# Reading an antibody interface, one question at a time

Target, a nucleotidyltransferase domain from Pseudomonadota: MTGMDLTPEQGATLQVLLRRFLPGVTVWAYGSRVKGTARPYSDLDLMVFTTPAQSSLVSELREALDESNLPFLVDVLVWDDLPASFHRNIEEKYAVVQEGNENQR
Starting binder, an antibody Fv: VH: QVQLQQSGAELVRAGSSVKMSCKASGYTFTKSWLNWVKQRPGQGLEWIGYIKPKNGFKSYNEKFKGKTTLTVDRSSSTAYMQLRSLTSEDAAVYFCARYERVGVELPVNVFASWGQGTTLTVSS VL: DIQMTQTTSSLSASLGDRVTISCRASQDIDFKLNWYQQKPDGTVKLLIYYASNLHSGVPSRFSGSGSGTDYSLTISNLEHEDIATYFCQQREDIHRTFGGGTKLEIK

Backbone model:
């Protein structure tokens, strides 16, 4: 997880959970862990590009992250739920955590 | 209808230990983290740590590491905090607080539900 | 730890007034700021989360604003039930820290 200030073990935990619950979904990280201002216990901020049909998978991912061994909270926000001002802030600095591979066009 | 019912006030001798409780109801106990917060008289709030009831994972503010032990009893939906080697600095009100995701657009964890507090008095 | 500062420790105002309570973080917390109300009986309630979002059941006369390191809570049309101490709290770091509190008294 380059550019997210995570240990290799933390990165592996995150990747396993993302692949399990949101396979083929674009996921970005943003916030302090991407900006280089993170503290060891800073929350991890994730943006997921899910559809409304995937809302239960997002809820299950949140629960799995909460139950994991990560020593910080992981916020999972849905891109289409957020106002334009949030989009602009996140687009200024983010890292791609998972590439979407769906041909949703 | 979320309730966090804390145990009653304690008067305890310096140097000894105390264990206080926080009984949860109105939600699935294992799906939310429980936090503990200290408030000395006339002062602000200080975060102590949290415990994940599902698996017992816990994390402490460094200031309270060694002073505090957090545990849970899942069968009774009850969280416990033990304080050891009590001094006058430990005299305070102690709250338990539940992390809960609030909001529709911004479902982020916040301290949405608080217990009523347990007052600890430490005698010389 | 991220230090949270509320420079005003107490305020006195009249019913119907509008007051603003300030909170400053020692570093950028990117809107990850909550406001809590503690009544005189010790009861604590969430008012505002993520800087400006009103928690369910909280009267609309409460509002939050700010960004970066500087945040504020505004209470309009003060009512007697608003007698309380107000705390800000950052959620950038799991080691949550609170401001020192601002006690509001109503004449």
């Amino acid at each position: 997880m380059t550019g997210m200030d995570l240990t290799p073990e933390q990165g592996a935990t995150l990747q396993v959970l993302l692949r399990r619950f949101l396979p083929g979904v674009t996921v970005w990280a943003y916030g302090s862990r991407v900006k280089g201002t993170a503290r060891p216990y800073s929350d991890l901020d994730l943006m997921v590009f899910t559809t409304p049909a995937q809302s239960s998978l997002v809820s299950e991912l949140r629960e799995a992250l909460d139950e994991s061994n990560l020593p910080f909270l992981v916020d999972v926000l849905v891109w289409d739920d957020l106002p334009a001002s949030f989009h602009r802030n996140i687009e200024e600095k983010y890292a791609v955590v998972q590439e979407g591979n769906e041909n949703q066009r | 209808q979320v309730q966090l019912q804390q145990s009653g006030a304690e008067l305890v001798r310096a140097g000894s230990s105390v264990k206080m409780s926080c009984k949860a109801s109105g939600y699935t106990f294992t799906k939310s983290w429980l936090n503990w917060v200290k408030q000395r008289p006339g002062q602000g709030l200080e975060w102590i740590g949290y415990i994940k009831p599902k698996n017992g994972f816990k994390s402490y503010n460094e200031k309270f590491k060694g002073k505090t032990t957090l545990t849970v009893d899942r069968s009774s939906s009850t969280a416990y905090m033990q304080l050891r080697s009590l001094t006058s600095e430990d005299a305070a009100v102690y709250f338990c607080a539940r992390y809960e995701r609030v909001g529709v657009e911004l479902p982020v964890n916040v301290f949405a539900s608080w217990g009523q507090g347990t007052t600890l008095t430490v005698s010389s | 730890d991220i230090q949270m500062t509320q420079t005003t420790s107490s305020l006195s105002a009249s019913l119907g007034d509008r007051v603003t309570i300030s909170c400053r973080a020692s570093q950028d917390i990117d809107f990850k700021l909550n406001w809590y109300q503690q009544k005189p009986d010790g009861t604590v309630k969430l008012l505002i989360y993520y800087a400006s979002n009103l928690h369910s059941g909280v009267p609309s006369r409460f509002s939050g604003s700010g960004s970066g390191t500087d945040y504020s809570l505004t209470i309009s049309n003060l009512e007697h039930e608003d007698i309380a101490t107000y705390f800000c709290q950052q959620r950038e770091d799991i080691h949550r820290t609170f401001g020192g509190g601002t006690k509001l008294e109503i004449k």

## The site

Enzymes of this family transfer nucleotides onto other molecules. What does this one offer an antibody? It has acids (D43, D45, D66, E67, D75), bases (K35, R39, R62) and greasy ground (P71, F72, L73, with L77 and F86 nearby).

Binder residues carry HC or LC, for heavy or light chain; residues without a prefix are the target's. Numbering runs sequentially along each chain. Every structure and outcome here is computed by a model, not measured, so real binding remains unknown.

Each variant is compared with the template, the best design so far. It becomes the new template only if predicted to bind better; otherwise its mutations are dropped.

## The target's acids and the H3 loop

Which better describes LC K32Y + R91N + I94W: a stronger binder than the template, or a weaker one? LC K32 forms a salt bridge with D45, and LC R91 with D43 and D75. LC I94 packs against Y41 and L73.

Result: A much weaker one, by prediction. The model finds no reliable placement for the new side chains. Losing two positive charges that face acids is a likely reason, though the three mutations can't be separated.

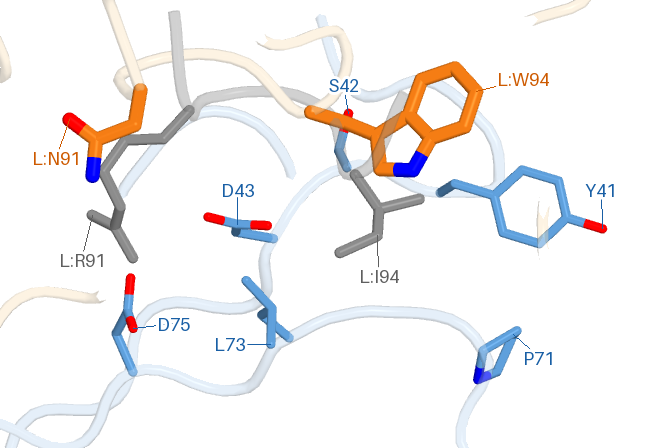
Close-up of LC I94W and R91N, with old side chains gray, new ones orange, and target residues including Y41, D43 and L73 blue. Only one of the repeated predictions is pictured each time, with dashes for its possible hydrogen bonds; a bond that most other predictions lack is treated as absent in the text.

Does HC E105T + V108E + N109S compromise binding? HC E105 makes only light contact near D81, HC V108 rests on D75, and HC N109 lies against L73.

Result: Yes, predicted binding is worse. HC T105 now sits on D81, HC S109 only grazes L73, and HC E108 faces D75. Acid near acid probably repels.

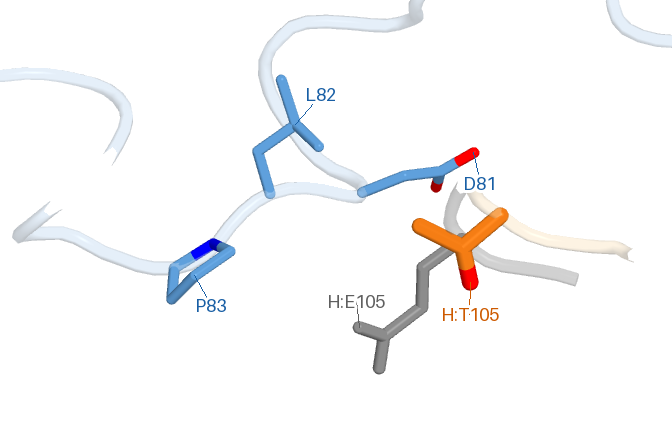
Close-up of HC E105T beside target residues D81, L82 and P83.

What does HC K31Y + R101K + L106G do to affinity for the target? HC K31 pairs with E63, HC R101 bridges to D66 while lying on R62, and HC L106 packs on L77 and F86.

Result: Lowers it a lot, the model predicts. HC K101 keeps both of its partners, but HC Y31 finds no lasting contact and HC G106 hardly any. The lost greasy side chain at HC 106 may be part of the cost.

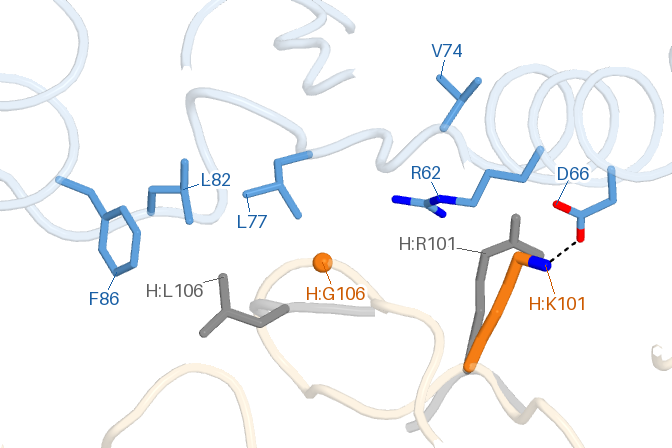
Close-up of HC R101K and L106G, with target residues including R62, D66, L77 and F86.

## The greasy patch and the R39 loop

Quick sanity check on HC W33F + LC D93N + LC H95P: gain, loss, or wash? HC W33 touches D66 and L73, LC D93 forms a salt bridge with R39, and LC H95 packs on Y41.

Result: A predicted gain, and this variant becomes the template. HC F33 now covers P71, F72 and L73. LC N93 hydrogen-bonds to S42 and the backbone of T37, while LC P95 merely grazes R39. A smaller aromatic ring may suit the greasy patch, but the whole pose shifts, so no single mutation earns the credit.

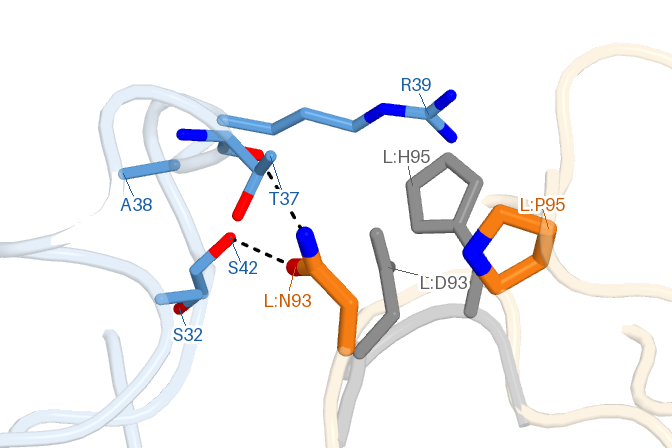
Close-up of LC D93N and H95P, the old binder laid onto the new pose, with target residues including T37, R39 and S42.

Does HC N55D + HC E105D + LC N93D weaken binding? HC N55 lightly touches N69, HC E105 does the same at D81, and LC N93 holds S42 and the T37 backbone.

Result: No, predicted binding looks about the same. The two heavy-chain contacts stay slight. LC D93 keeps S42 but trades T37 for S32. Asparagine and aspartate are close in size, which may be why the swaps are tolerated.

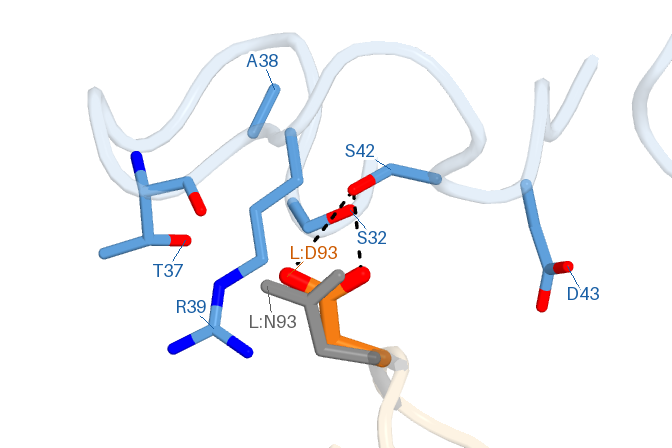
Close-up of LC N93D, with target residues including S32, T37 and S42.

Does HC E105F + LC F31N + LC N93D sacrifice binding strength? HC E105 skims D81, LC F31 packs on S85, F86 and N89, and LC N93 bonds as before.

Result: Yes, some predicted strength is sacrificed. HC F105 lies on D81, LC N31 has no steady partner, and LC D93 keeps only S42. A greasy ring is probably a poor match for a charged acid, though the mutations came together.

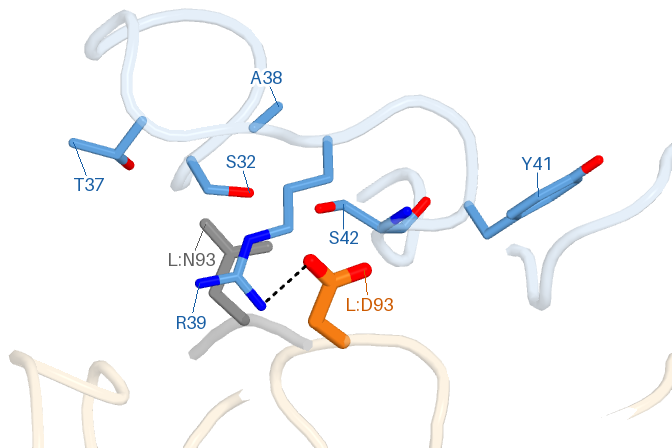
Close-up of LC N93D, with target residues including T37, R39 and S42.

## Aromatic and charged anchors

Is HC F33L + HC Y99V + LC R91H a stronger binder than the template, or a weaker one? HC F33 covers P71, F72 and L73, HC Y99 also packs on L73, and LC R91 bridges to D43 and D75.

Result: A weaker one, by prediction. HC L33 and HC V99 both keep L73, but P71 and F72 are let go, and LC H91 only brushes D43. Leucine, lacking a ring, probably covers the patch less well.

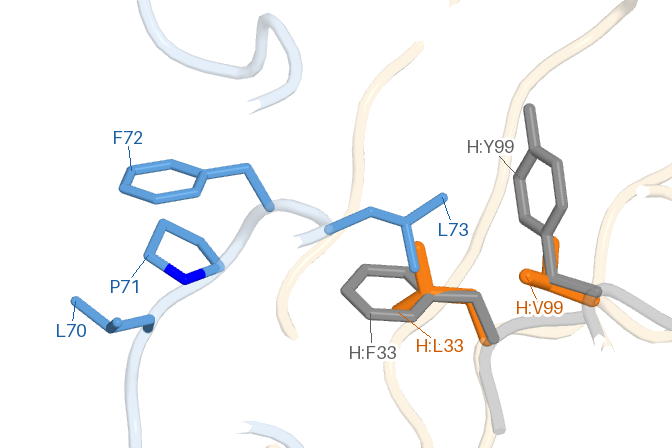
Close-up of HC F33L and Y99V against target residues L70, P71, F72 and L73.

Does HC F57Y + LC E92R + LC N93Q compromise binding? HC F57 packs on P71, LC E92 pairs with K35, and LC N93 holds S42 and the T37 backbone.

Result: Yes, severely, in the model's prediction. HC Y57 stays on P71. LC R92 moves to S32 and T37, and LC Q93 packs on S42 without its hydrogen bonds. Reversing the charge near K35 likely turns attraction into repulsion.

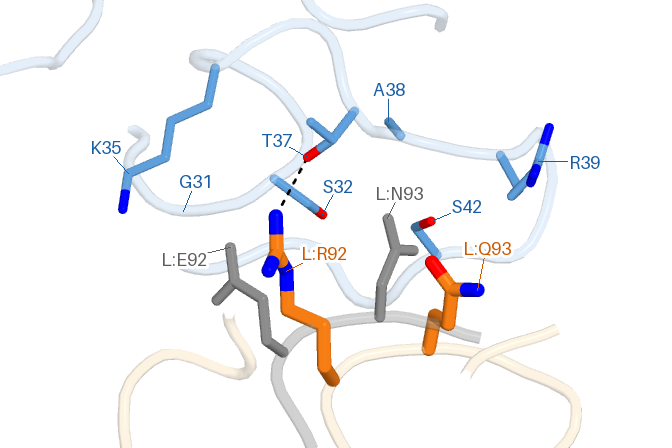
Close-up of LC N93Q and E92R, with target residues including S32, K35, T37 and S42.

Now HC F33D + F57Y + R101D: what does it do to affinity? HC F33 and HC F57 both sit on the greasy patch, while HC R101 bridges to D66.

Result: Lowers it greatly, by prediction. HC Y57 holds P71, but HC D33 barely meets L73 and HC D101 meets nothing steadily. Aspartate probably suits neither a greasy patch nor a neighboring acid.

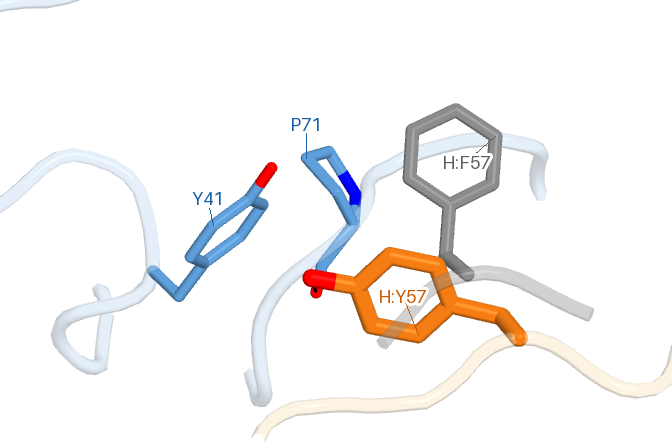
Close-up of HC F57Y beside target residues Y41 and P71.

## The H2 loop and the light chain's edge

Quick check on HC T30S + Y50F + S59N: gain, loss, or wash? HC T30 just touches D66, HC Y50 hydrogen-bonds to the backbones of Y41 and P71, and HC S59 packs on Y41.

Result: A wash, as predicted. HC F50 loses both bonds, HC S30 has no steady contact, and HC N59 stays on Y41. HC K52 gains a bond to the D66 backbone, which may offset part of the loss.

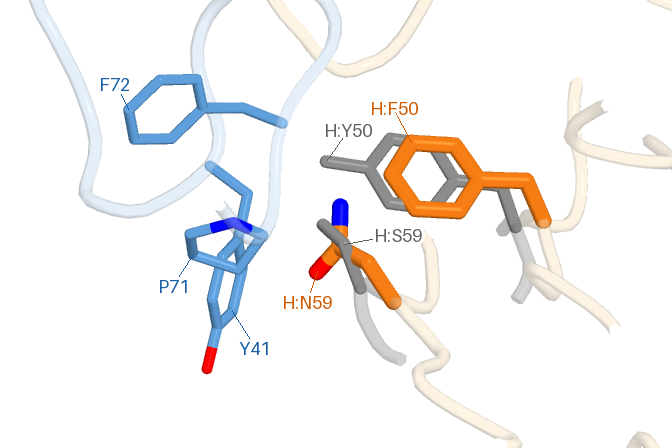
Close-up of HC Y50F and S59N, with target residues Y41, P71 and F72.

Does HC P107V + LC F31N + LC I94L weaken binding? HC P107 rests on R62 and LC F31 on S85, F86 and N89. LC I94 packs on R39, Y41 and S42, and its backbone bonds to R39.

Result: No, predicted binding is about unchanged. HC V107 keeps R62, and LC L94 keeps Y41 and the backbone bond, plausibly because leucine is so like isoleucine. LC N31 loses its contacts, and nothing in the pose explains why that costs so little.

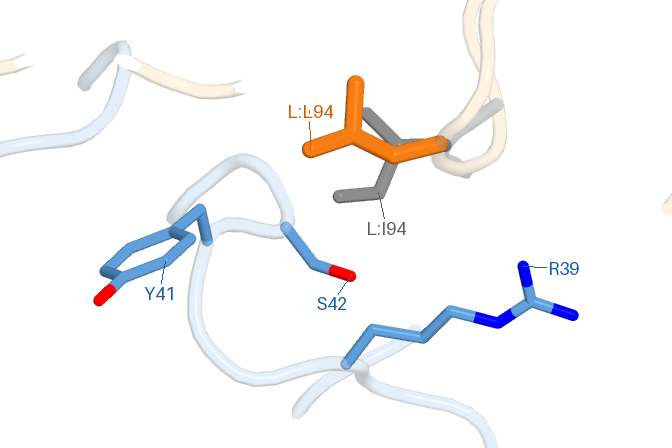
Close-up of LC I94L against target residues R39, Y41 and S42.

Does HC N55D + LC F31Y + LC I94L sacrifice strength? HC N55 scarcely reaches N69; LC F31 and LC I94 sit as just described.

Result: No, predicted strength is roughly preserved. HC D55 has no steady contact. LC Y31 stays on F86 and bonds to the S85 backbone, and LC L94 holds its place. One aromatic ring probably stands in for another at LC 31.

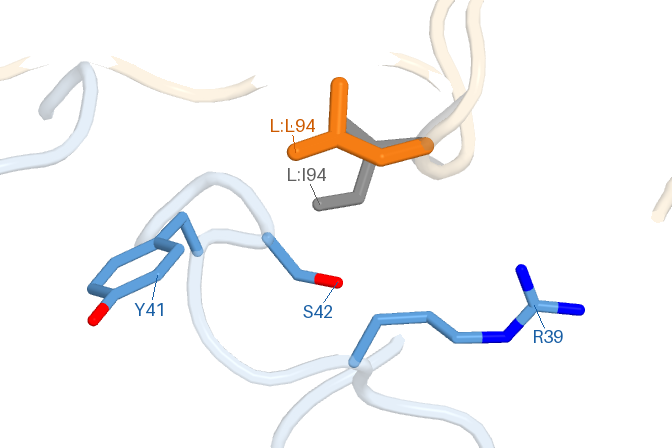
Close-up of LC I94L in this variant, again with target residues R39, Y41 and S42.

Would HC T30S + Y50F + K54L be a stronger binder, or a weaker one? HC T30 skims D66, HC Y50 bonds to the Y41 and P71 backbones, and HC K54 packs on E67 and S68.

Result: Neither; it is predicted to bind about equally. HC S30 has no steady contact, HC F50 packs on Y41, and HC L54 stays on E67. The template's HC K54 shows no salt bridge, so there was perhaps little charge pairing to lose.

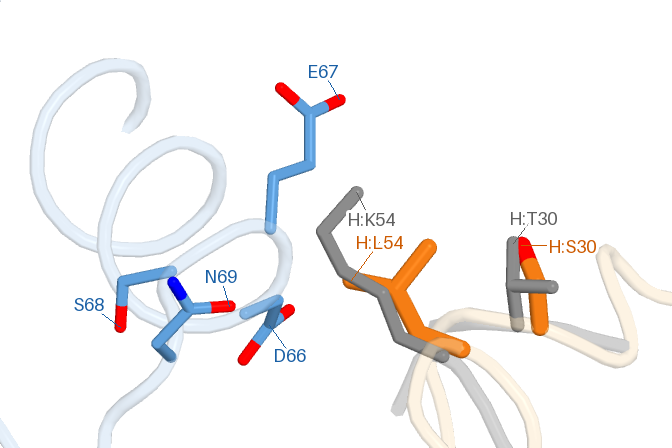
Close-up of HC K54L and T30S, with target residues D66, E67, S68 and N69.

## Charge partners across the interface

Does HC K31Y + HC N109R + LC N93Q compromise binding? HC K31 now bridges to E67. HC N109 packs on L73 and bonds to D75, and LC N93 holds S42 and the T37 backbone.

Result: Yes, badly, by prediction. HC R109 gains a salt bridge with D66 but gives up D75, LC Q93 only packs on S42, and HC Y31 has no steady contact. Losing the lysine's charge beside E67 is a likely factor.

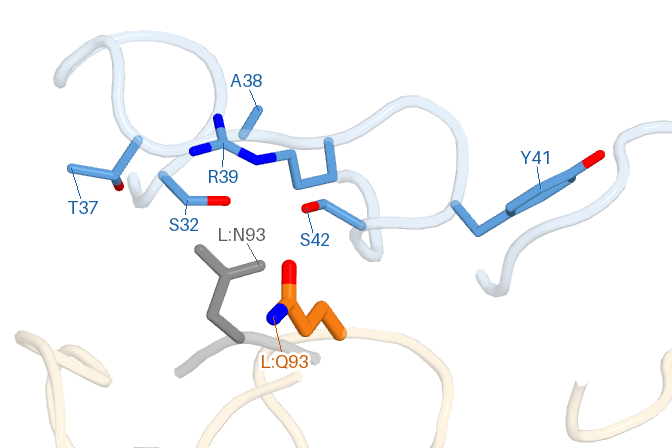
Close-up of LC N93Q, with target residues including T37, R39 and S42.

And HC F33I + LC N93L + LC R96D: what happens to affinity? HC F33 covers the greasy patch, LC N93 makes its usual bonds, and LC R96 bridges to D43.

Result: It drops sharply, the model predicts. HC I33 keeps only L73, LC L93 shifts to A38 and R39, and LC D96 has no steady contact. An acid placed near D43 is probably repelled.

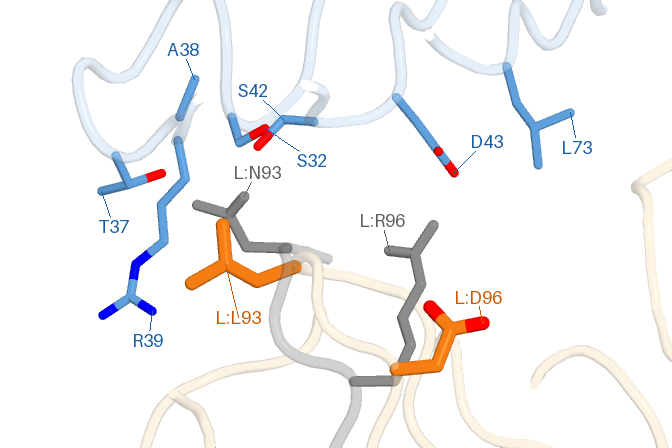
Close-up of LC N93L and R96D, with target residues including A38, R39 and D43.

HC F33T + HC S59L + LC R91M: gain, loss, or wash? HC F33 covers the patch, HC S59 packs on Y41, and LC R91 bridges to D43 and D75.

Result: A predicted loss. HC L59 stays on Y41, but HC T33 barely meets L73 and LC M91 only grazes D43. Uncharged methionine can't replace arginine's salt bridges, a probable part of the cost.

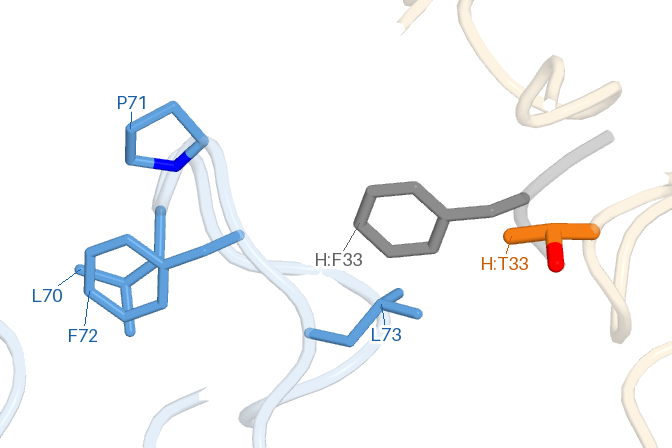
Close-up of HC F33T against target residues L70, P71, F72 and L73.

## The H3 loop over L73 and R62

Does HC Y99P + E105D + P107V weaken binding? HC Y99 packs on L73, HC E105 lightly touches D81, and HC P107 rests on R62.

Result: No, it is predicted to strengthen it, and this variant becomes the template. All three new residues keep the old partners, so direct contacts don't explain the gain. Elsewhere, HC K54 bonds to N69 and HC R101 to the V74 backbone. Proline's stiffness may steady the loop, but the mutations weren't tested apart.

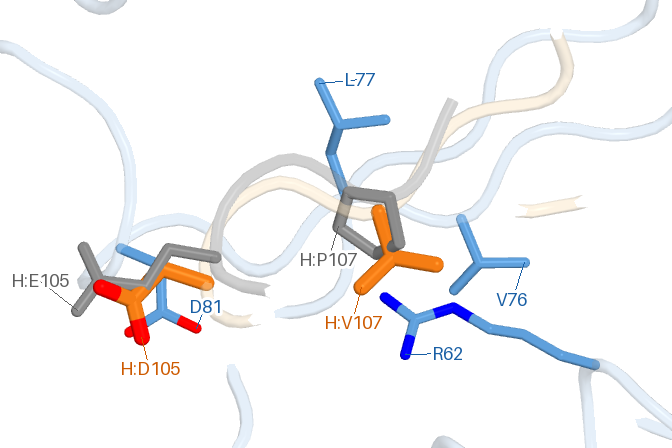
Close-up of HC P107V and E105D, with target residues R62, V76, L77 and D81.

Does HC F33V + P99L + V108H sacrifice strength? HC F33 covers P71, F72 and L73, HC P99 packs on L73, and HC V108 on D75.

Result: Yes, a great deal of predicted strength. HC V33 and HC L99 keep L73, and HC H108 bonds to D75, yet HC K31 loses E67. Small valine probably leaves much of the patch uncovered.

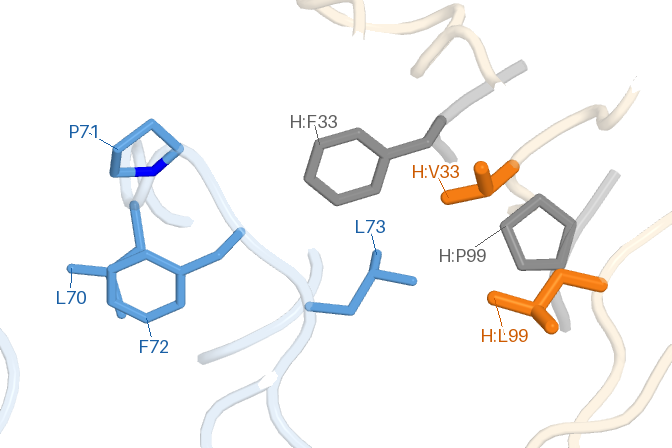
Close-up of HC F33V and P99L against target residues L70, P71, F72 and L73.

## The finished interface

The best design overall is the template carrying HC W33F, Y99P, E105D and P107V with LC D93N and H95P. It is predicted to bind far better than the start.

Final binder: VH: QVQLQQSGAELVRAGSSVKMSCKASGYTFTKSFLNWVKQRPGQGLEWIGYIKPKNGFKSYNEKFKGKTTLTVDRSSSTAYMQLRSLTSEDAAVYFCARPERVGVDLVVNVFASWGQGTTLTVSS VL: DIQMTQTTSSLSASLGDRVTISCRASQDIDFKLNWYQQKPDGTVKLLIYYASNLHSGVPSRFSGSGSGTDYSLTISNLEHEDIATYFCQQRENIPRTFGGGTKLEIK

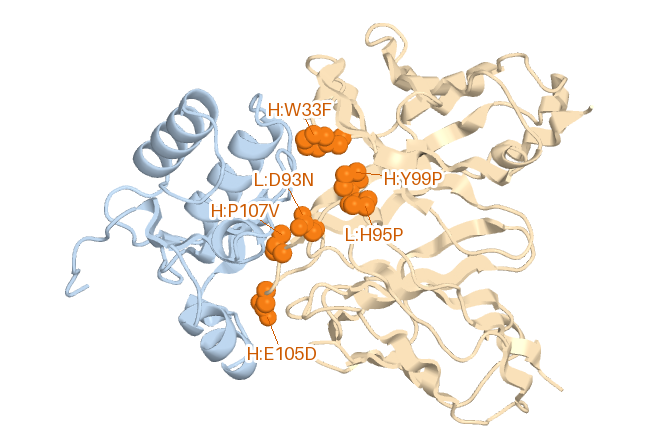
The whole final complex, target pale blue and binder pale orange, with the side chains that differ from the start as orange spheres.

## What this target wants from a binder

What do the predictions favor? First, an aromatic residue at HC 33, phenylalanine in the best design, over P71, F72 and L73. Leucine, isoleucine, valine, threonine and aspartate there all appeared in weaker variants, though always with other mutations.

Second, positive charge facing the acids: HC K31 toward E67, HC R101 toward D66, LC K32 toward D45, LC R91 toward D43 and D75, and LC R96 toward D43. Variants that removed these charges were all predicted weaker, again in company. Near K35 the preference flips, and LC E92 fits.

Third, a small polar residue at LC 93. Asparagine and aspartate both appear in variants that hold up; glutamine and leucine appear only in much weaker ones.

Where is there freedom? HC T30S, HC Y50F, HC K54L, LC I94L and LC F31Y all sit in variants that match their template. HC P99 belongs to the best design, but its own share is unproven.

What should be avoided? The predictions speak against new acids close to D43, D66 or D75, a positive charge at LC 92, and small or charged residues over the greasy patch.